A hydrophobic patch surrounded by acids poses a double problem: a binder has to cover the nonpolar side chains without leaving the neighbouring carboxylates stripped of water and short of partners. The site studied here, on a response regulatory domain-containing protein from Rhizobiaceae, was of this kind. All structures and binding outcomes were computed, and none was tested by experiment.

Target sequence: MPQKAVVLIVEDEPLIRFDTLDTLENVGHSALEAANADEAMVLFRNHSDLDIVVTDVNMAGSMDGIQLAQRIRAMRPSVRIIITSGVVHLDPMLLPANTIFIRKPYTHEALLASIHEFLA

Starting minibinder, 65 residues: SRNYNPAARDLLRKAFRNRVARLRAQGAPDPLRVAELEPMFERAFAGGDSADKLVNLMSQLLALS

Predicted starting complex, target first:
């Protein structure tokens, strides 16, 4: 049986967000969705079983995806974080523990592979 | 407000329909609400309603989980 995870998707574009949610659920993951960092923080606080957070960097609202990741890391260091970005030049040595980047545009297969690597 | 081209609107309808099918297969906790939302979405889609209206209906569907 493939490992299942509880994944929070943080993405402000509804079409991308709903498509990603469907992709994760189709392979057996439980998925929650948020349109911005404020919604994501509410879900994060209310769901102690979250395994992975996937967040876009560029989001309108009170904080961007990097700030969201830093807040989540401070609150629960064991949660794994995937940051998606159109920016290519990020030094992997500067990433917090349990954090990886995926460059946009990415395929569903690339996202699923990254989740699988975290669960391995 | 959002502006989706016709292809993006079609993808949103597919996502809505897939979610309805999943909720029904899993025995949705509120099947009467699913039965109310489905025709509301299809009428809004066929009537050319805004992407914001369609997204709102999708969000109401997702809240039934």
């Amino acid at each position: 049986m493939p490992q299942k995870a509880v994944v929070l998707i943080v993405e402000d574009e509804p079409l991308i967000r709903f498509d990603t949610l469907d992709t994760l659920e189709n392979v057996g993951h439980s998925a929650l969705e948020a349109a911005n960092a404020d919604e994501a923080m509410v879900l994060f606080r209310n769901h102690s079983d979250l395994d992975i957070v996937v967040t876009d960097v560029n989001m309108a609202g009170s904080m961007d995806g990097i700030q969201l990741a830093q807040r989540i890391r401070a609150m629960r260091p064991s949660v794994r974080i995937i940051i998606t970005s159109g920016v290519v030049h990020l030094d992997p040595m500067l990433l917090p523990a349990n954090t990886i980047f995926i460059r946009k545009p990415y395929t569903h297969e690339a996202l699923l592979a990254s989740i699988h690597e975290f669960l391995a | 407000s959002r502006n989706y081209n016709p292809a993006a609107r079609d993808l949103l309808r597919k996502a809505f329909r897939n979610r309805v099918a999943r909720l029904r297969a899993q025995g949705a906790p509120d099947p009467l609400r699913v039965a109310e939302l489905e025709p509301m979405f299809e009428r809004a889609f066929a009537g050319g309603d805004s992407a914001d209206k369609l997204v709102n209906l999708m969000s109401q569907l997702l809240a039934l989980s």

The target's Pro14, Leu15, Phe18 and Leu21 formed the nonpolar patch on a helical surface, bordered by Glu13, Asp19, Asp22, Glu25, Asn26 and Glu33. The binder faced it with an N-terminal loop and helices 1 and 3. Each mutant was made from the running best, initially the starting design, and compared with it.

## Mutant 1: Arg19Glu and Arg22Val

Two arginines on binder helix 1 were replaced. Arg19 had formed a salt bridge with target Glu25, while Arg22 had paired with target Asp22 and Glu25 and hydrogen-bonded to Asn26. Computed binding went down, and the mutant could not be placed reliably on the target. Removing two positive charges and adding a negative one probably suited this acidic edge poorly.

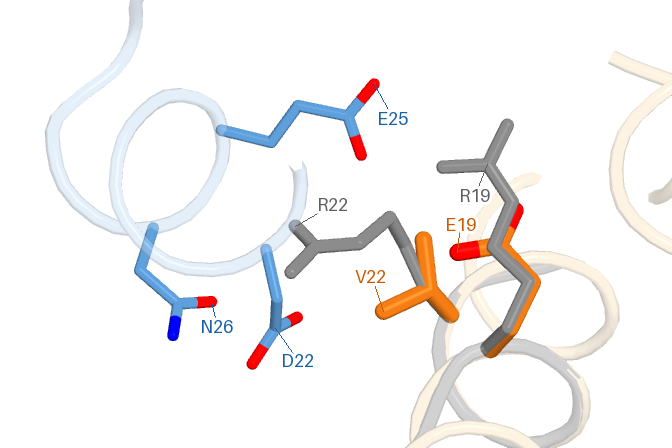
Arg19Glu and Arg22Val overlaid on the earlier pose, with old side chains gray, new ones orange, and target Asp22, Glu25 and Asn26 blue. Each close-up shows one of several predicted models, with close polar atoms joined by dashes; the description keeps to bonds found in a majority of the models.

## Mutant 2: Leu12Ser

Leu12, on binder helix 1, had rested against target Leu15 and Phe18. With serine there, the design was predicted to bind worse. Its docking was uncertain, but a small polar side chain would plausibly leave those hydrophobic residues uncovered.

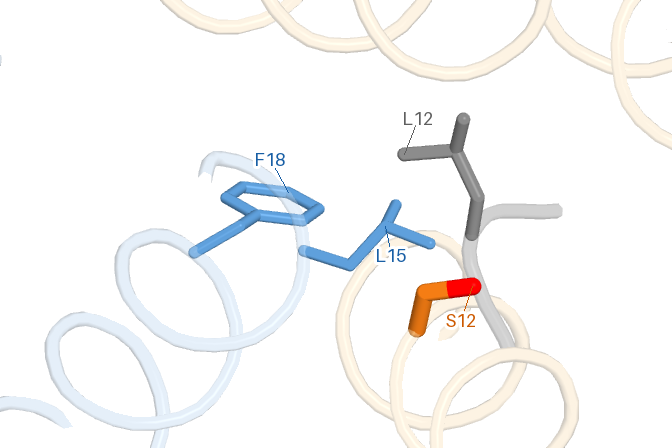
Leu12Ser beside target Leu15 and Phe18.

## Mutant 3: Arg22Gln and Met58Trp

Glutamine replaced the binder arginine that engaged target Asp22, Glu25 and Asn26, and tryptophan replaced Met58 of helix 3, which lay against target Phe18. The pair scored far below the running best, with no dependable model of the complex. Lost charge, added bulk or both could have been responsible.

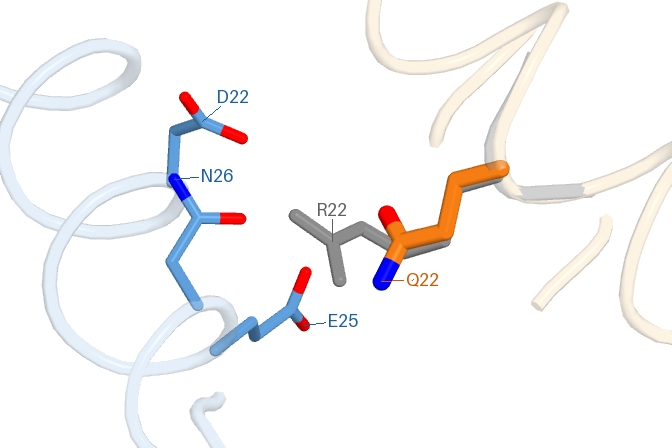
Arg22Gln superimposed on the earlier pose, near target Asp22, Glu25 and Asn26.

## Mutant 4: Arg22Asn and Ser59Leu

The binder's salt-bridging Arg22 became asparagine, while Ser59 on helix 3, which only grazed target Phe18, became leucine. Together they were predicted to diminish binding greatly. No clear binding mode emerged. A short, neutral amide probably could not replace arginine's ion pairs, though the leucine's share was unknown.

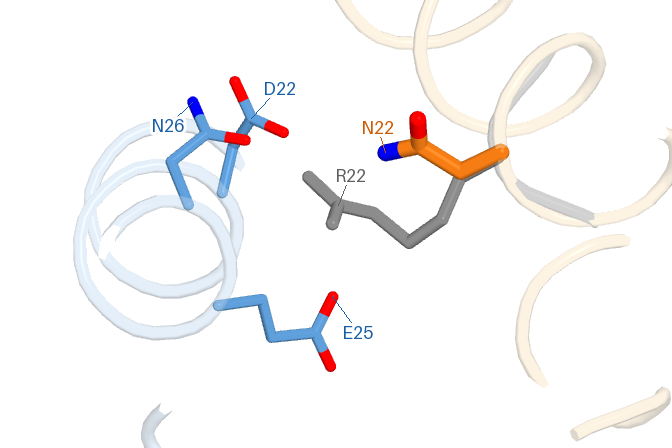
Arg22Asn laid over the earlier pose, with target Asp22, Glu25 and Asn26.

## Mutant 5: Leu12Met

Methionine took the place of binder Leu12 against target Leu15 and Phe18, keeping the position nonpolar. The mutation was predicted to be harmful, and the binder's placement became uncertain. Taken with the serine result, this suggested that leucine's branched shape mattered as well as its hydrophobicity.

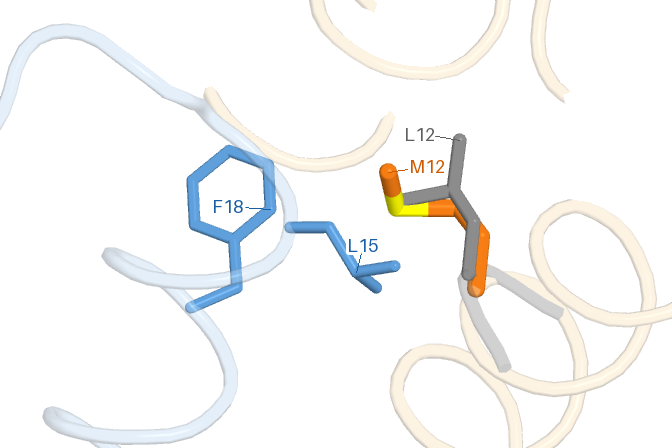
Leu12Met next to target Leu15 and Phe18.

## Mutant 6: Val55Leu and Ser59Met

Two side chains on binder helix 3 grew: Val55, which touched target Pro14 and Phe18, and Ser59, at the fringe of Phe18. Computed binding went down sharply. There was no trustworthy pose to explain why, although the extra bulk may have held the helix away from the patch.

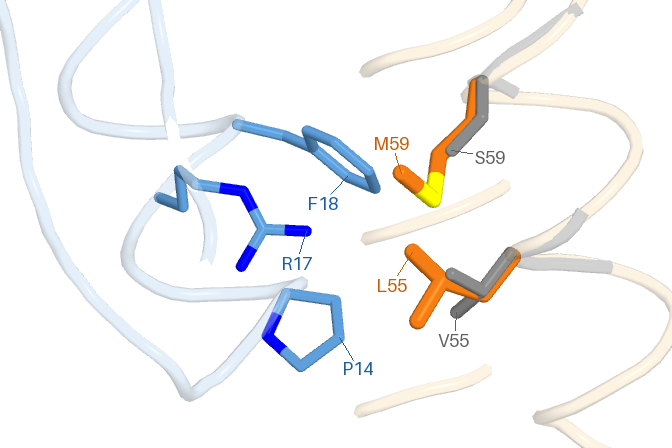
Val55Leu and Ser59Met overlaid on the earlier pose, with target Pro14, Arg17 and Phe18.

## Mutant 7: Tyr4Met and Arg19Tyr

In the binder's loop, Tyr4 had hydrogen-bonded to target Glu13 and leaned on target Leu15, while Arg19 on helix 1 had paired with target Glu25. The double mutant was predicted to bind much worse, and its contacts could not be assigned. Methionine lacks tyrosine's hydroxyl and tyrosine lacks arginine's charge, so either loss might have contributed.

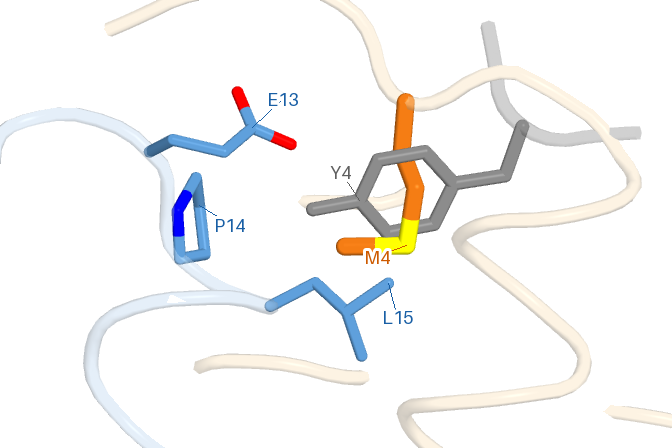
Tyr4Met with target Glu13, Pro14 and Leu15.

## Mutant 8: Leu12Arg

This mutation added a positive charge opposite an acidic target, at the binder position that covered target Leu15 and Phe18. It scored far below the running best and gave no reliable docking. The penalty exceeded those for serine and methionine, probably because burying a charge against nonpolar residues is especially costly.

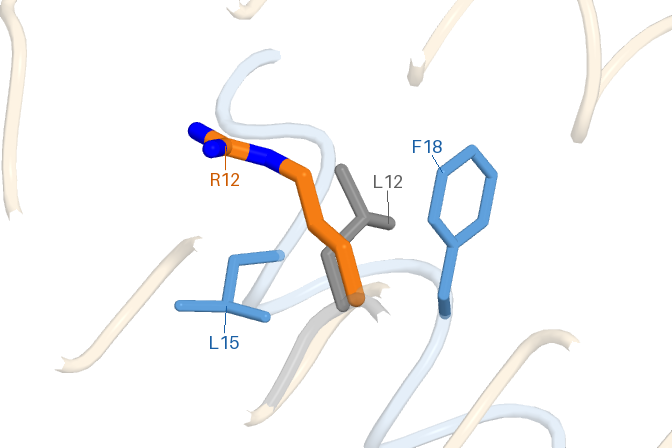
Leu12Arg superimposed on the earlier pose, beside target Leu15 and Phe18.

## Mutant 9: Leu62Arg

The same substitution was made on binder helix 3, where Leu62 had contacted target Phe18, Leu21 and Glu33. Computed binding went up greatly, and this mutant became the running best.

Arg62 still lay against Phe18 and Leu21, and it formed salt bridges with target Glu25 and Glu33. On binder helix 1, Lys14, Ala15 and Asn18 all gained contacts with target Asp22. Arginine probably suited this position because it straddled the patch's boundary, where the hydrocarbon stem could cover nonpolar surface while the charged tip reached the acids.

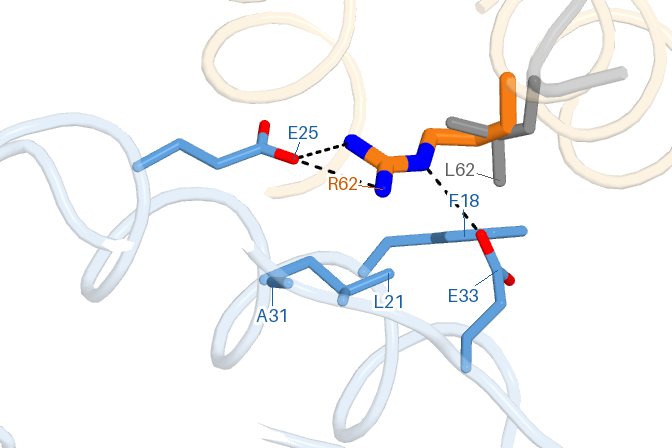
Leu62Arg among target Phe18, Leu21, Glu25 and Glu33.

## Mutant 10: Arg62Thr

Binder Arg62, with its bridges to target Glu25 and Glu33, was shortened to threonine. The design was predicted to bind far worse. Thr62 still touched target Phe18 and Leu21 but offered Glu33 only a hydrogen bond. Binder Lys14, Ala15 and Asn18 lost their hold on target Asp22, although other contacts appeared. Since leucine and threonine both supplied packing, arginine's advantage seemed to lie in charge and reach.

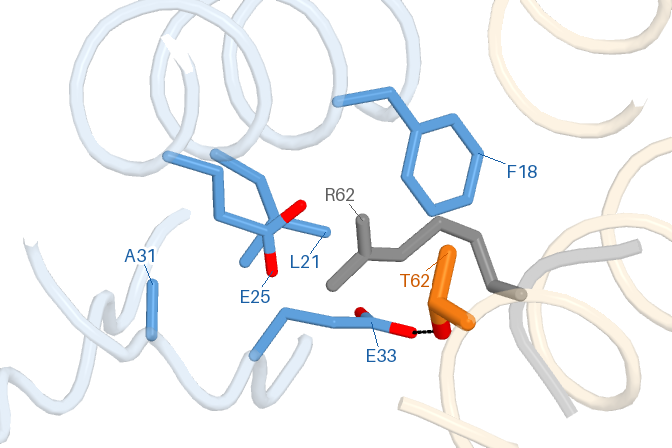
Arg62Thr with target Phe18, Leu21, Glu25 and Glu33.

## Mutant 11: Arg22Tyr

Here binder Arg22, the partner of target Asp22, Glu25 and Asn26, was mutated alone. Tyrosine was predicted to be very harmful. It found no lasting contact, and binder Lys14, Ala15 and Asn18 again let go of Asp22, which paired with binder Arg62 instead. This isolated the importance of position 22, where a neutral ring apparently could not stand in for a charge spanning two acids.

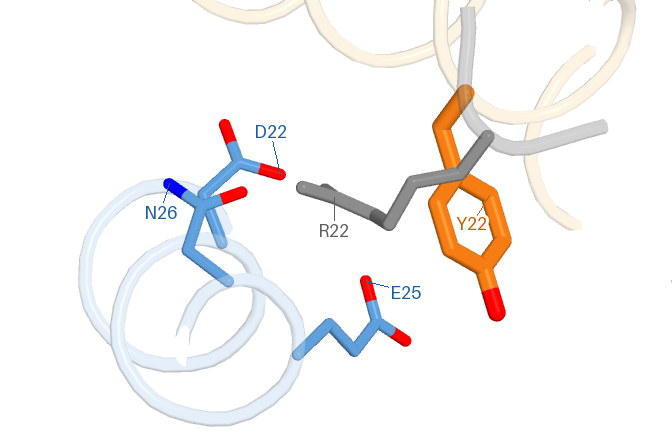
Arg22Tyr near target Asp22, Glu25 and Asn26.

## Mutant 12: Ala8Gln and Ala15Leu

Two alanines on binder helix 1 were enlarged. Ala8 had scarcely reached target Leu15, and Ala15 had touched target Asp22. The pair was predicted to boost binding, and both mutations joined Arg62 in the running best.

Gln8 settled against target Leu15, while the binder's new Leu15 spread across target Phe18, Asp19 and Asp22. Binder Tyr4, Leu12 and Val55 gained packing, though Lys14 lost its salt bridge. The longer side chains probably filled space that the alanines had left open, but neither could be credited alone.

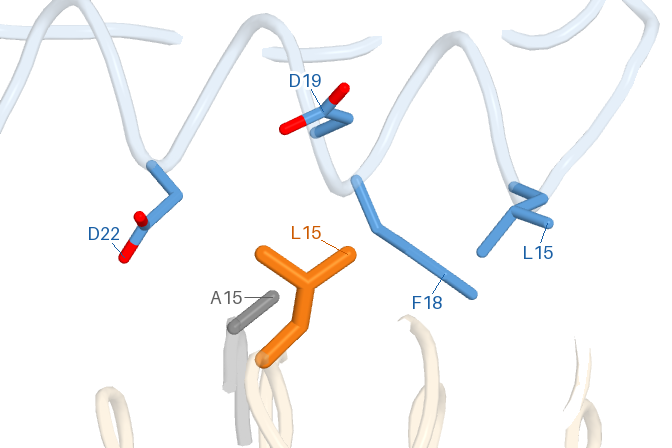
The binder's Ala15Leu opposite target Leu15, Phe18, Asp19 and Asp22.

## Mutant 13: Arg19Leu

Binder Arg19, which by now only brushed target Glu25, became leucine. Computed binding was about the same, so the running best was retained. Leucine made equally little contact. The salt bridge of the starting design had already gone, which likely left little to lose.

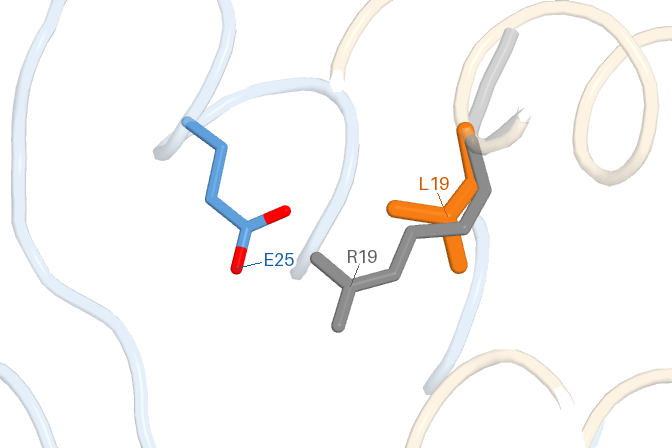
Arg19Leu beside target Glu25.

## Mutant 14: Arg2Val

Valine replaced Arg2 in the binder's loop, which rested on target Pro14 and no longer had its original salt bridge to target Glu13. The mutation was predicted to be harmless but was not carried forward. Val2 merely skimmed Glu13, suggesting that the Pro14 contact had contributed little.

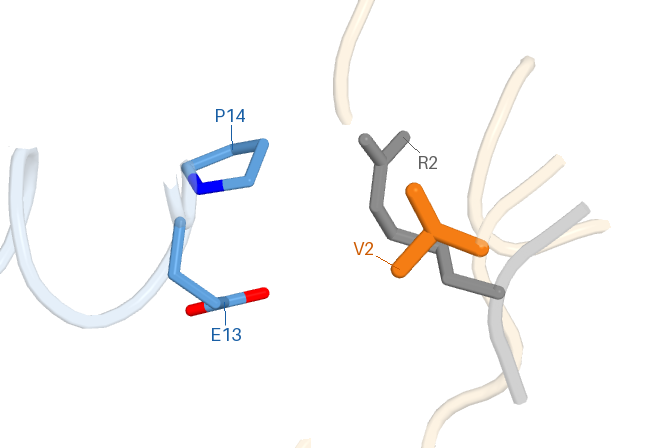
Arg2Val near target Glu13 and Pro14.

## Mutant 15: Arg2Ile and Ser59His

Binder Arg2, on target Pro14, was changed together with Ser59, at the margin of target Phe18. This mutant scored about level with the running best and was set aside. Ile2 kept the Pro14 contact and His59 lay against Phe18, so added contact at the periphery did not seem to bring a net benefit.

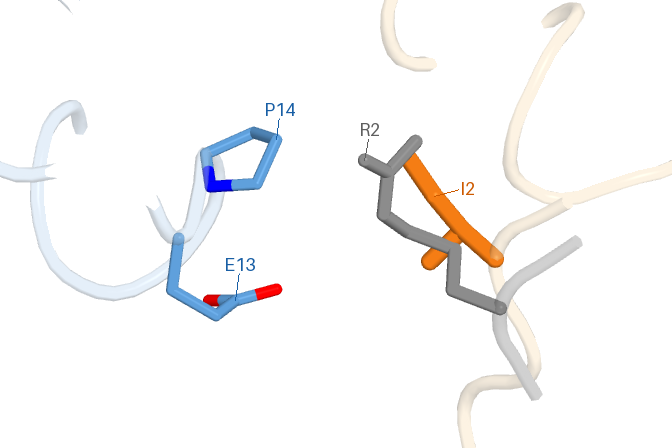
Arg2Ile with target Glu13 and Pro14.

## Mutant 16: Met58Val

On binder helix 3, Met58 had pressed against target Phe18. Substituting valine left computed binding essentially unchanged, and methionine stayed. Val58 still reached the ring, so a smaller nonpolar side chain appeared sufficient.

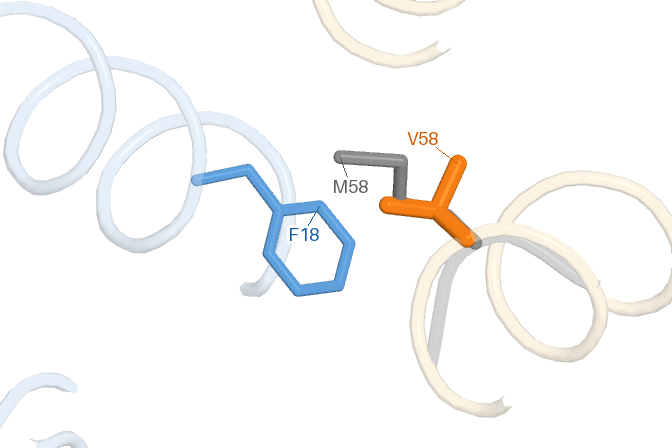
Met58Val next to target Phe18.

## Mutant 17: Leu15Phe

The binder's Leu15, lying across target Phe18, Asp19 and Asp22, was enlarged to phenylalanine. The mutant was predicted to bind worse. The ring kept those partners and also reached target Leu15, but binder Leu11 and Leu12 lost contact with that residue, and binder Arg22 lost its hydrogen bond to target Asn26. The larger side chain probably gained its contact at its neighbours' expense.

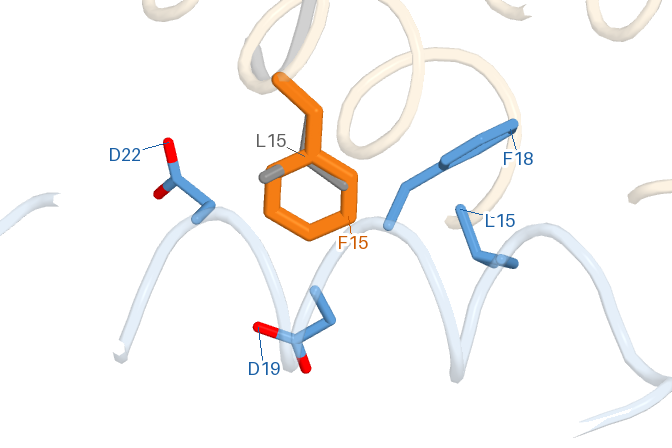
The binder's Leu15Phe facing target Leu15, Phe18, Asp19 and Asp22.

## Mutant 18: Arg22Lys and Val55Met

Both mutations preserved chemical class. Binder Arg22 had engaged target Asp22, Glu25 and Asn26, and Val55 had sat on target Pro14 and Phe18. Computed binding went down steeply.

Lys22 retained the salt bridges and hydrogen bond but not the packing against Glu25, while Met55 extended to target Leu15. Binder Tyr4 lost its packing on target Glu13 and its hydrogen bond to the backbone of target Leu15, and binder Leu12 parted from Phe18. Methionine may have crowded these neighbours, or lysine may have fitted less closely; the two effects were not separated.

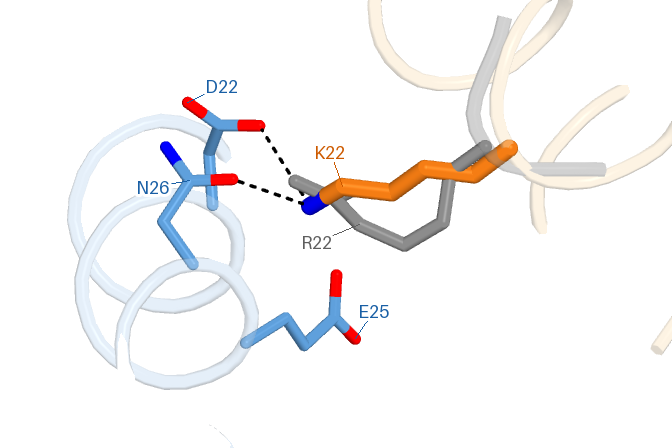
Arg22Lys with target Asp22, Glu25 and Asn26.

## Mutant 19: Arg19Ala and Ser59Glu

Binder Arg19 and Ser59 had made only glancing contact with target Glu25 and Phe18, respectively. With alanine and glutamate in their places, the design was predicted to bind about as well, and the running best stood. Ala19 had no persistent partner. Glu59 formed a salt bridge with target Arg17 and touched Phe18, while binder Arg62 left that ring, so gains and losses may have cancelled.

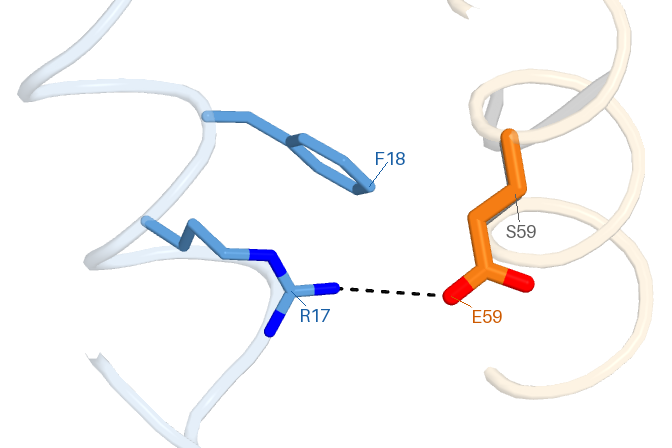
Ser59Glu beside target Arg17 and Phe18.

## What the predictions favored

The best design overall was mutant 12, carrying Ala8Gln, Ala15Leu and Leu62Arg. It was predicted to bind far better than the start, and its interface was modelled with confidence.

Final sequence: SRNYNPAQRDLLRKLFRNRVARLRAQGAPDPLRVAELEPMFERAFAGGDSADKLVNLMSQLRALS

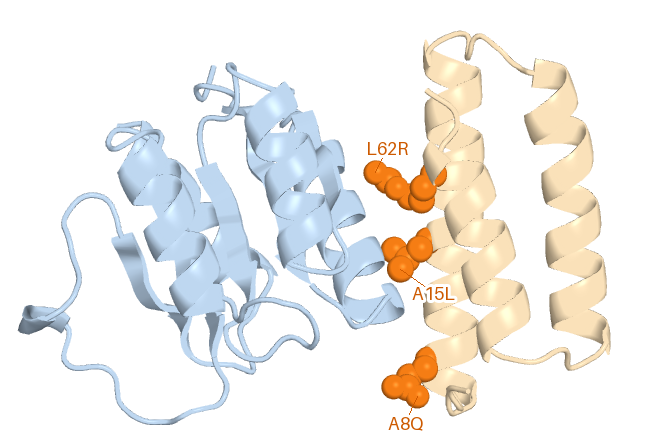
The final complex, with the target pale blue, the binder pale orange, and side chains that differ from the start as orange spheres.

The predictions favored closely fitted nonpolar side chains over the target's Pro14, Leu15 and Phe18. Binder Leu11, Leu12, Leu15, Val55 and Met58 supplied this cover, with Gln8 alongside and Tyr4 adding hydrogen bonds to target Glu13 and the nearby backbone. Leucine was preferred at binder positions 12 and 15, though its advantage over alanine at 15 was seen only together with Gln8. Position 58 accepted either methionine or valine.

At the acidic border, the predictions favored arginine at binder positions 22 and 62, where it could span target Asp22 and Glu25, or Glu25 and Glu33. Placement appeared to matter more than net charge, since exchanging leucine for arginine was predicted to be very helpful at 62 and very harmful at 12. In the best design, binder positions 2, 19 and 59 tolerated varied side chains.

The changes to avoid, by these predictions, were polar or charged residues at binder position 12, neutral replacements for either key arginine, and phenylalanine at 15. Larger side chains at 55 and the loss of Tyr4 also looked unfavorable, although these were tested only alongside other mutations.